Scientist: The surface our binder covers includes an exposed strand near the target's N-terminus and a neighboring helix. The target is an HTH gntR-type domain-containing protein from unclassified Planctomycetota.

Target sequence: MGPNVLITLDLRDQTPIYEQLVESIKELVNRGELRPGDSLPTVRQLAQDLAVNLNTVARAYRELANQGILSVRQGRGASVVSARARYGPAEKESLRKKVRRLVNEALSLGVSSRELHAMLDSELSRLTEGGK

Starting 66-residue minibinder: MLLYEVDDRGRLRYDGEDGYVAEYEIEPRSPDAPRPYRVVRYGDDEAELRAIFERVAAVLRARAAQ

Co-folded model of the target and the binder:
């Protein structure tokens, strides 16, 4: 008996399904539940298993490969090649834009600066606590 | 509250705060695949989530018959 790999999809979430899948896989890697060398199902197999469009899974795998997390091979599915996404100037700028979007949304909802800091600290602690 | 179940491997239920929840477990398709994985799907529309769950259940039953 070993741990199951958990994939969560939420139809209530406005986030496109392919983005949800990318984030779910990244979280598994960040938590150490998927490690370099681990295999993932083929695009077709996973699409069947999740009852989602083939193109949705293909997009998710392609995005993870573009980030340097997966290697995708035709007919053999994908494997984890790195626990860390590629990080250079372009990736840093992309991350800054996402942070800006998050801050703008939080302020629109009336979330205070202090509350936003607490949320961020909590999420970071959750992931680093599982990692040590 | 359990609404529907497939072969002890999948369940559709209602969980107040989380709405409708479909859970199911997928066995590895090959020795190269990772361990069995569990899928959890949330939604607010029972009919939509049930339809998705039933598609997956049909796939699971077809694989068990092989």
């Amino acid at each position: 008996m070993g741990p199951n790999v958990l994939i969560t999809l939420d139809l209530r979430d406005q986030t496109p399904i392919y983005e949800q899948l990318v984030e779910s896989i990244k979280e598994l890697v960040n938590r150490g539940e998927l490690r370099p060398g681990d295999s993932l199902p083929t695009v077709r197999q996973l699409a069947q298993d999740l009852a989602v469009n083939l193109n949705t899974v293909a997009r998710a795998y392609r995005e993870l490969a573009n980030q340097g997390i997966l290697s995708v091979r035709q007919g053999r599915g994908a494997s984890v090649v790195s626990a860390r996404a590629r990080y250079g100037p372009a990736e840093k700028e992309s991350l800054r834009k996402k942070v800006r979007r998050l801050v703008n949304e939080a302020l629109s909802l009336g979330v205070s600066s202090r509350e936003l800091h607490a949320m961020l600290d909590s999420e970071l602690s959750r992931l680093t606590e599982g990692g040590k | 509250m359990l609404l529907y179940e497939v072969d002890d491997r999948g369940r559709l239920r209602y969980d107040g705060e989380d709405g409708y929840v479909a859970e199911y477990e997928i066995e590895p398709r090959s020795p190269d695949a990772p361990r069995p994985y569990r899928v959890v799907r949330y939604g607010d529309d029972e009919a939509e989530l049930r339809a998705i769950f039933e598609r997956v259940a049909a796939v699971l039953r077809a694989r068990a018959a092989q």

Colleague: All structures and binding outcomes here are predicted, not measured. The binder's fourth strand pairs with the target's backbone from V5 to L11. Each candidate mutates the template, meaning the best binder so far.

Scientist: Binder E25 hydrogen-bonds to target N4, and G43 grazes target L11 and R12. Is E25R/G43L worth making?

Colleague: Probably not; binding is predicted to fall. No reliable pose emerges. The charge reversal or crowding by leucine could be responsible.

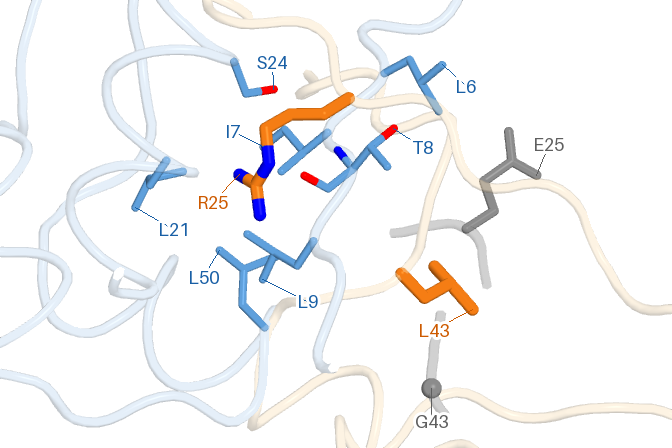
E25R/G43L is overlaid on the template pose near target L6 to L9, with old side chains gray, new ones orange and target residues blue. Each close-up shows one of several predicted models, with close polar atoms joined by dashes; the text goes by what most predictions agree on, which may be fewer bonds.

Scientist: Binder D18 and D44 contact target R12, V40 pairs with target I7 and L9, and E25 bonds to target N4. Does D18G/E25G/V40S/D44P impair binding?

Colleague: Yes, predicted binding is impaired, and the pose is uncertain. Glycine and serine may make the binder's strands less stable.

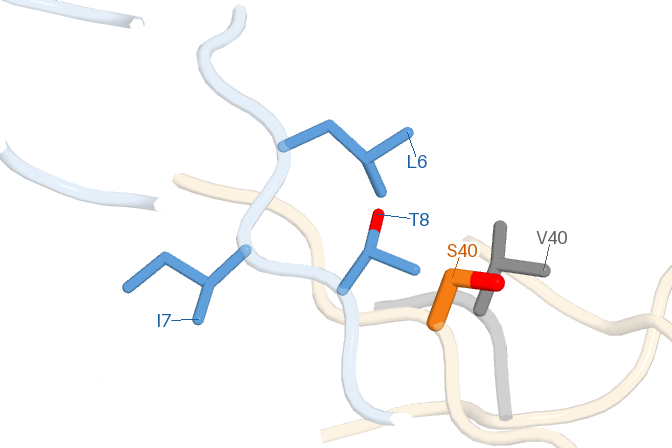
V40S is shown beside target L6, I7 and T8.

Scientist: Binder Y24 brushes target D49 and L50, and R35 the target's first three residues. Gain, loss or no change from Y24N/R35V?

Colleague: A predicted loss, with no dependable placement. Such light contacts don't explain it.

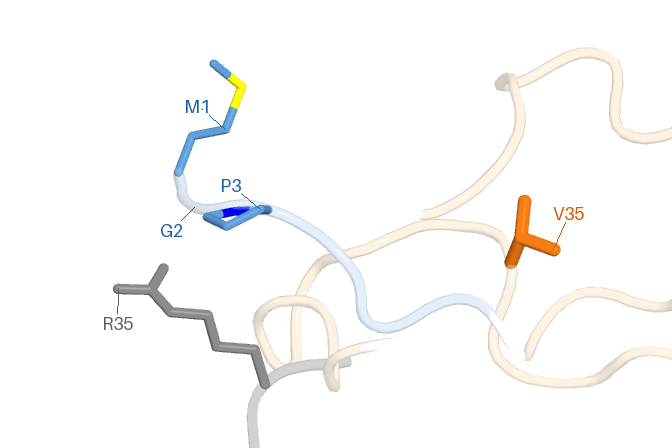
R35V is overlaid on the template pose near target M1, G2 and P3.

Scientist: In a binder loop, R29 contacts target Q45 and Q48 and salt-bridges target D49, while P34 rests on target S39 and L40. What is expected of R29S/P34V?

Colleague: Likely weaker binding than the template. The complex is unresolved, perhaps because serine lacks arginine's reach and charge, or because losing proline loosens the loop.

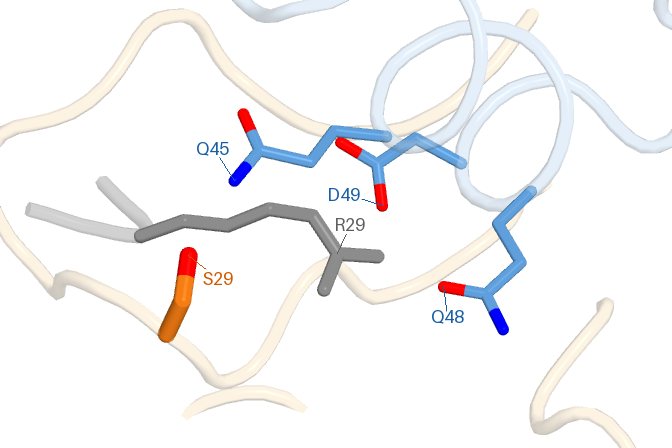
R29S is overlaid on the template pose near target Q45, Q48 and D49.

Scientist: E25D/R29H also alters the partners of target N4 and D49. Is it likely to gain or lose affinity?

Colleague: A gain is predicted, and this becomes the template. Binder D25 has no steady contact, and H29 only skims target Q45 and D49. Binder R35 gains a salt bridge to target D38, while D32 loses its bond to target S39. The loop may settle more favorably, but neither mutation can be credited alone.

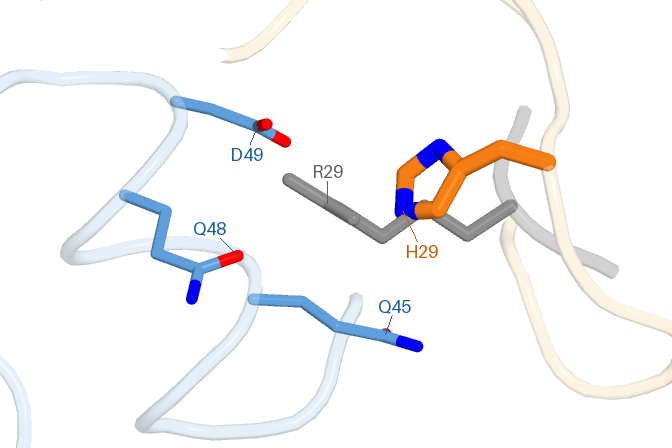
R29H is shown beside target Q45, Q48 and D49.

Scientist: Binder I26, H29 and Y37 all meet target D49. Y37 also nestles among target V5, I7, P41 and L46, and V40 lies against target L6. Should I26L/H29D/Y37H/V40I be avoided?

Colleague: Yes, predicted binding drops sharply, leaving no credible pose. Histidine may underfill the tyrosine's site, and aspartate may repel target D49.

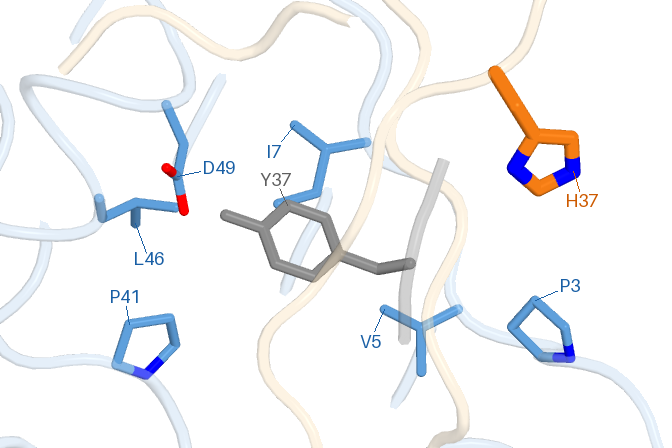
Y37H is overlaid on the template pose among target V5, I7, P41, L46 and D49.

Scientist: Binder loop residue E17 grazes target R12, and D44 leans on it. Is E17R/D44M worthwhile?

Colleague: Probably not; a steep fall in binding is predicted. The binder finds no clear position, plausibly because two negative charges near that arginine disappear and a positive one arrives.

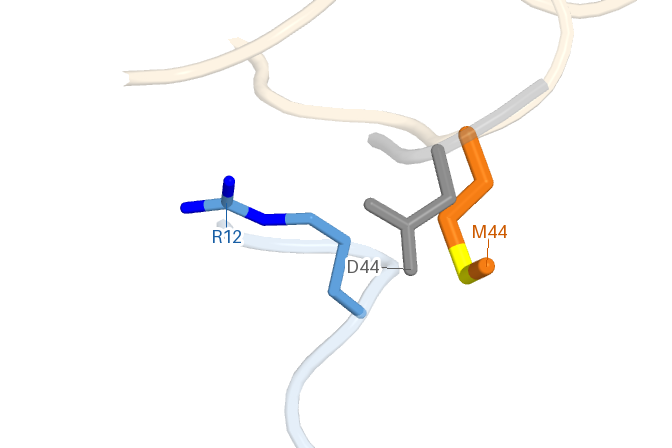
D44M is shown beside target R12.

Scientist: On the binder's helix, R55 bonds to the backbone of target A51, and R63 salt-bridges target D49. Is binding impaired by R55I/R63S?

Colleague: Yes, severely in the prediction. The pose is unreliable, and neither new side chain could be expected to reproduce those polar links.

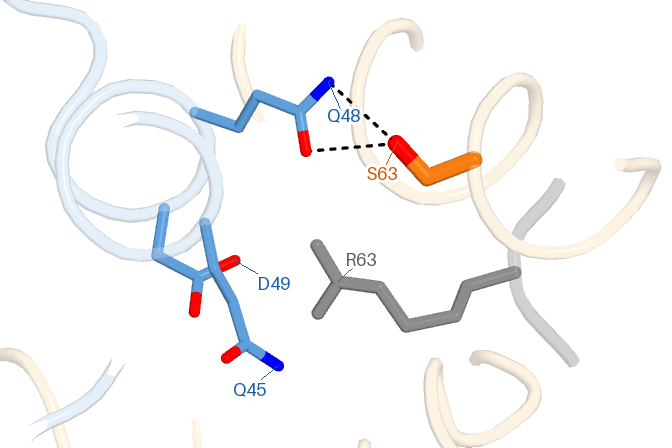
R63S is shown beside target Q45, Q48 and D49.

Scientist: Binder I26 sits against target D49, and E48 against target L11. Gain, loss or no change from I26V/E48D?

Colleague: A large predicted loss, without a settled complex. Both mutations keep their chemistry but remove a carbon, so reach may matter.

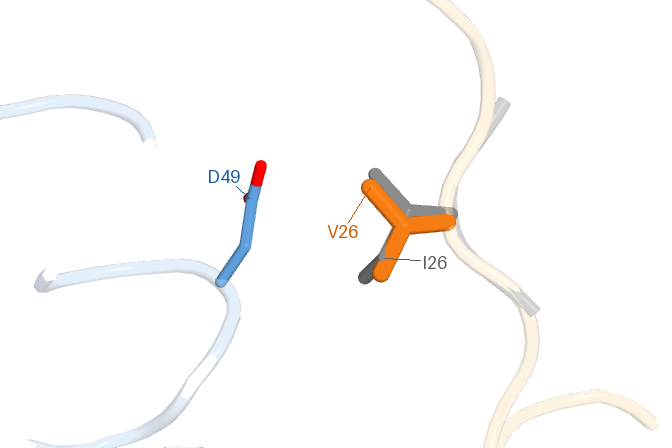
I26V is shown beside target D49.

Scientist: Binder V39 presses on target L50, and L49 just reaches target L11. How should V39T/L49F compare with the template?

Colleague: Binding is expected to be much weaker, with no trustworthy pose. Threonine may put a hydroxyl into a greasy contact, or phenylalanine may crowd the binder's helix.

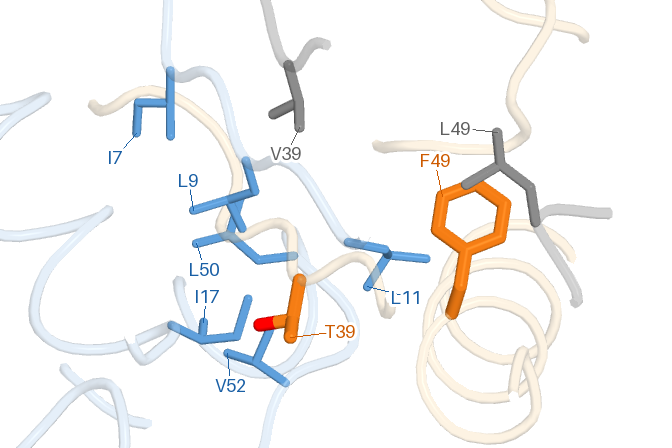
V39T/L49F is overlaid on the template pose near target I7, L9, L11 and L50.

Scientist: Binder G19 skims target R12, and E48 rests on target L11. Would G19N/E48M gain or lose affinity?

Colleague: It is predicted to lose affinity. Binder N19 hydrogen-bonds to target R12, but M48 hardly reaches target L11. Binder D18 and Y24 also lose their bonds to target R12 and D49, respectively, so the new bond seems insufficient compensation.

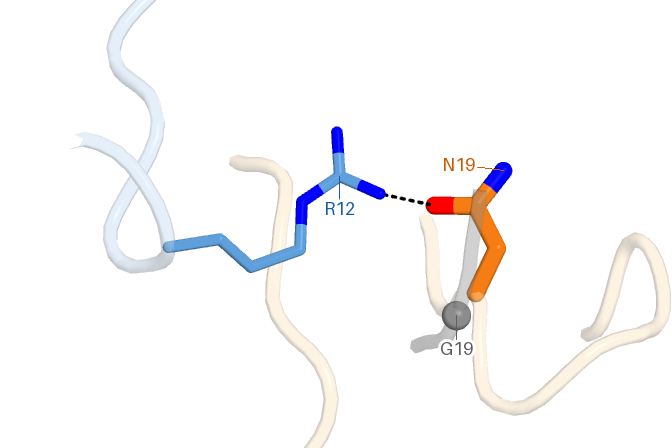
G19N is shown beside target R12.

Scientist: Should we avoid I26F/V40A, which changes the side chains lying on target D49 and L6?

Colleague: Yes, modelled binding falls a long way, and the placement is unclear. Phenylalanine may fit poorly, while alanine favors strands less than valine does.

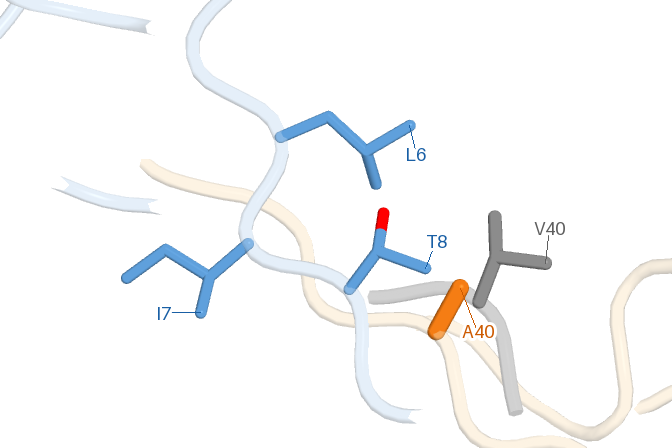
V40A is shown beside target L6, I7 and T8.

Scientist: Binder P36 touches target P3. R41 lies on target L9 and bonds to the backbone of target L50. Is P36A/R41I worth trying?

Colleague: Probably, yes. A large gain in binding is predicted, making this the template. Binder A36 keeps the contact with target P3, and I41 settles against target L11. Binder H29 picks up target P41, while Y42 eases off target R12. Isoleucine plausibly suits both the strand and this leucine-rich patch, though A36 may contribute.

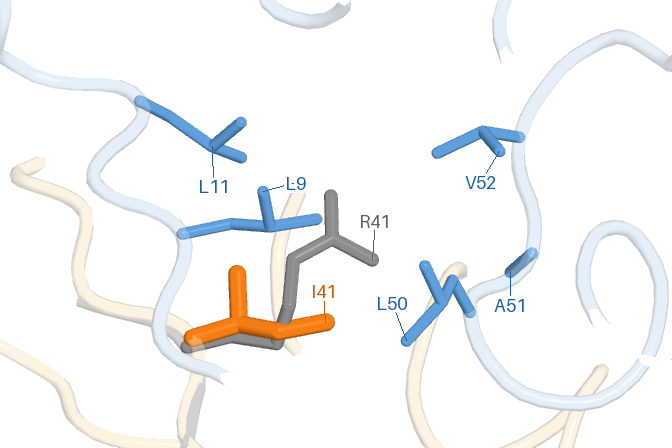
R41I is shown among target L9, L11, L50, A51 and V52.

Scientist: Binder R38 pairs with target V5 and I7 and covers target L6, while V59 meets target Q48. Does R38A/V59R impair binding?

Colleague: Yes, heavy impairment is predicted, with no convincing pose. Lost packing or a bulky charge on the binder's helix might explain it.

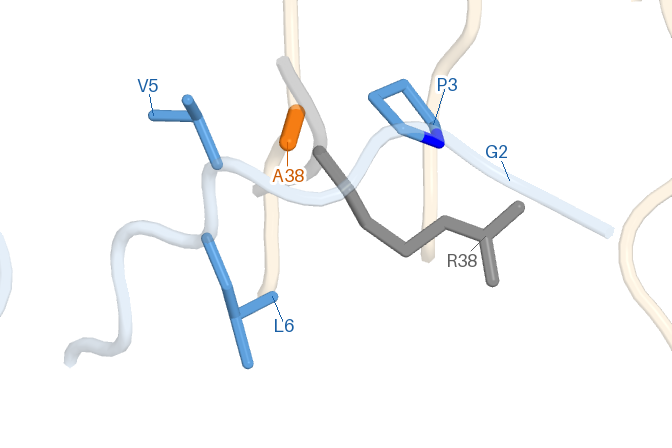
R38A is overlaid on the template pose near target G2, P3, V5 and L6.

Scientist: Binder A22 and R35 have no steady target contact in this template, while R38 and V40 pair with the target strand and touch its L6. Gain, loss or no change from A22L/R35L/R38A/V40R?

Colleague: A predicted gain, so all four carry forward. Binder L35 lies against target V5 and L34, a hydrophobic contact that may help, while L22 makes no steady contact. A38 and R40 keep the backbone pairing, with R40 covering target L6. R38A is thus tolerated here, which casts suspicion on V59R in the previous candidate without proving it responsible.

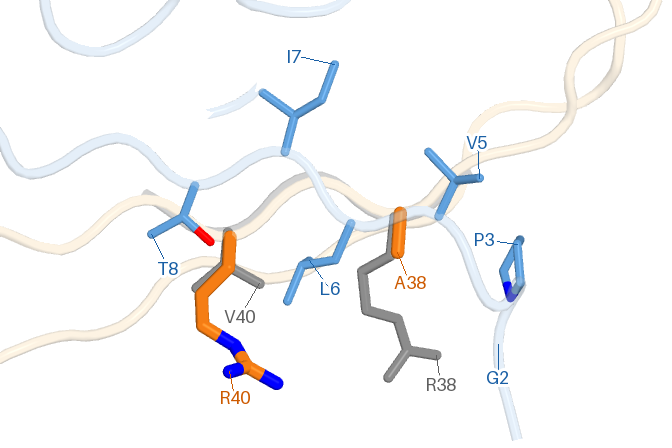
V40R and R38A are shown along target V5 to T8.

Scientist: Binder A38 and R40 pair with the target strand, V39 meets target L50, and I52 brushes target L11 and A51. What is expected of A38R/V39T/R40Y/I52A?

Colleague: Likely weaker binding than the template. Yet the pairing persists, R38 touches target L6, Y40 spans target L6 and T8, and T39 still meets target L50. A52 grazes only target A51. The contacts don't explain the loss; threonine's polarity or poorer packing inside the binder might.

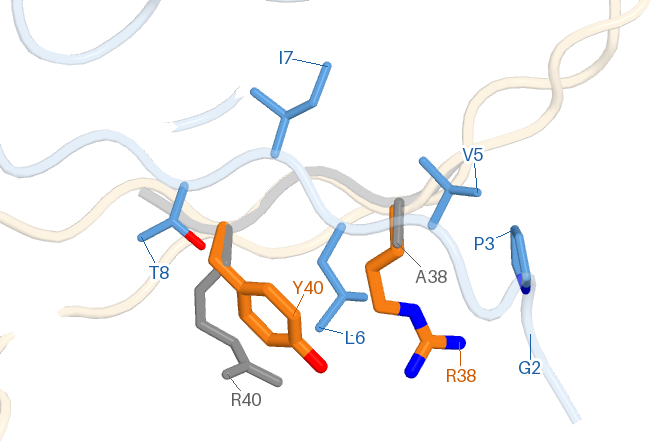
R40Y and A38R are shown along target V5 to T8.

Scientist: Binder D18 has a backbone bond to target R12, and R63 salt-bridges target D49. A33 skims target L40, P41 and Q45, and V59 skims target Q48. Does D18E/A33P/V59A/R63K gain or lose affinity?

Colleague: A loss is expected. Binder E18 keeps the bond and P33 brushes target G37 and S39, but A59 and K63 have no stable partner. The missing salt bridge is a plausible cause, even though lysine keeps the charge.

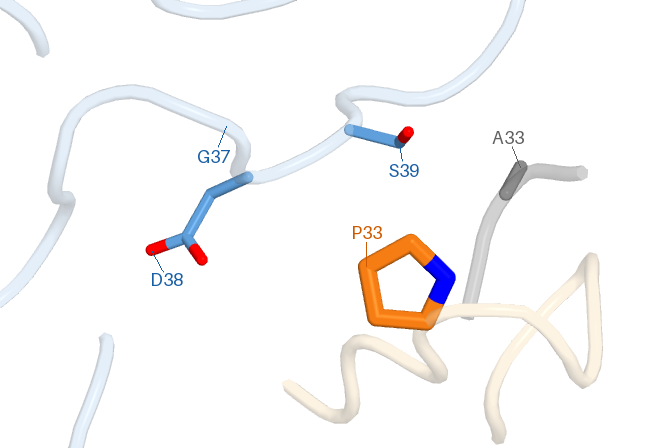
A33P is shown near target G37, D38 and S39, with the template overlaid on the candidate's pose.

Scientist: Binder Y24 bonds to the backbone of target D49. Y42 pairs with target L9 and L11 and covers target T8 and D10. G43 grazes target L11 and R12, and R55 grazes target A51. Should Y24N/Y42I/G43A/R55Y be avoided?

Colleague: Yes, predicted binding drops greatly. Binder N24 loses contact, and I42 keeps the pairing but trades target T8 for R12. A43 and Y55 rest on target L11 and A51, respectively. Losing the two original tyrosines may outweigh that added packing.

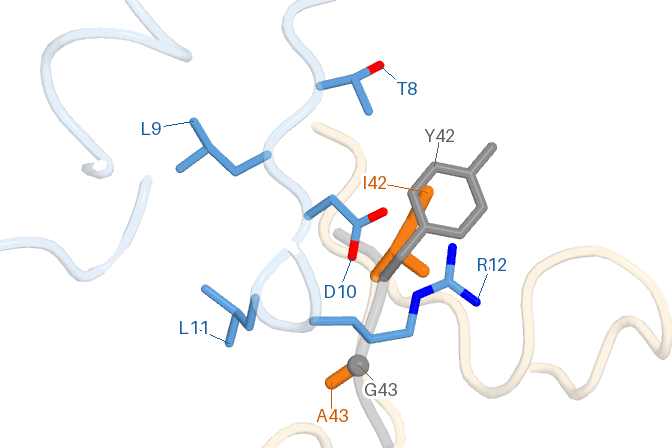
Y42I and G43A are shown along target T8 to R12.

Scientist: Which design comes out best overall?

Colleague: The one carrying A22L/E25D/R29H/R35L/P36A/R38A/V40R/R41I. It is predicted to bind far better than the start, with a confidently modelled interface.

Its sequence: MLLYEVDDRGRLRYDGEDGYVLEYDIEPHSPDAPLAYAVRIYGDDEAELRAIFERVAAVLRARAAQ

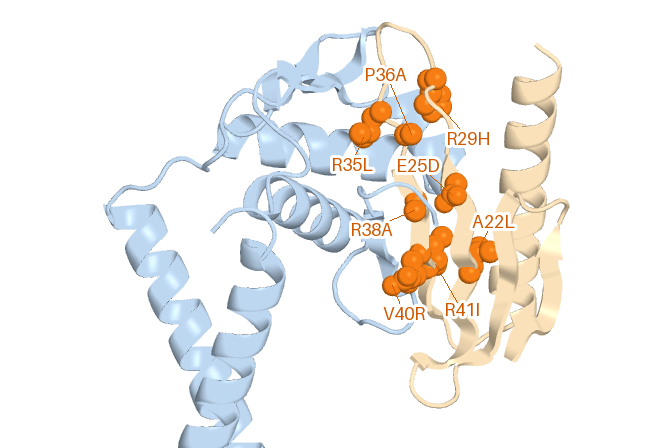
The final complex shows the target in pale blue and the binder in pale orange, with side chains that differ from the start as orange spheres.

Scientist: So what does this target want from a binder?

Colleague: The predictions favor an intact strand, with binder positions 38, 40 and 42 pairing to target V5, I7, L9 and L11. Around it they favor hydrophobic side chains: L35 against target V5 and L34, V39 against target L50, I41 against target L11, and Y37 bridging the target's strand and helix.

They also favor surrounding target D49 with hydrogen bonds from binder Y24, H29 and Y37, packing from I26 and a salt bridge from R63, while keeping acidic residues near target R12.

Because mutations come in groups, the warnings are inferences. The predictions disfavor weakening the strands, putting threonine at binder position 39, replacing the interface tyrosines or giving up R63, even when new contacts appear elsewhere.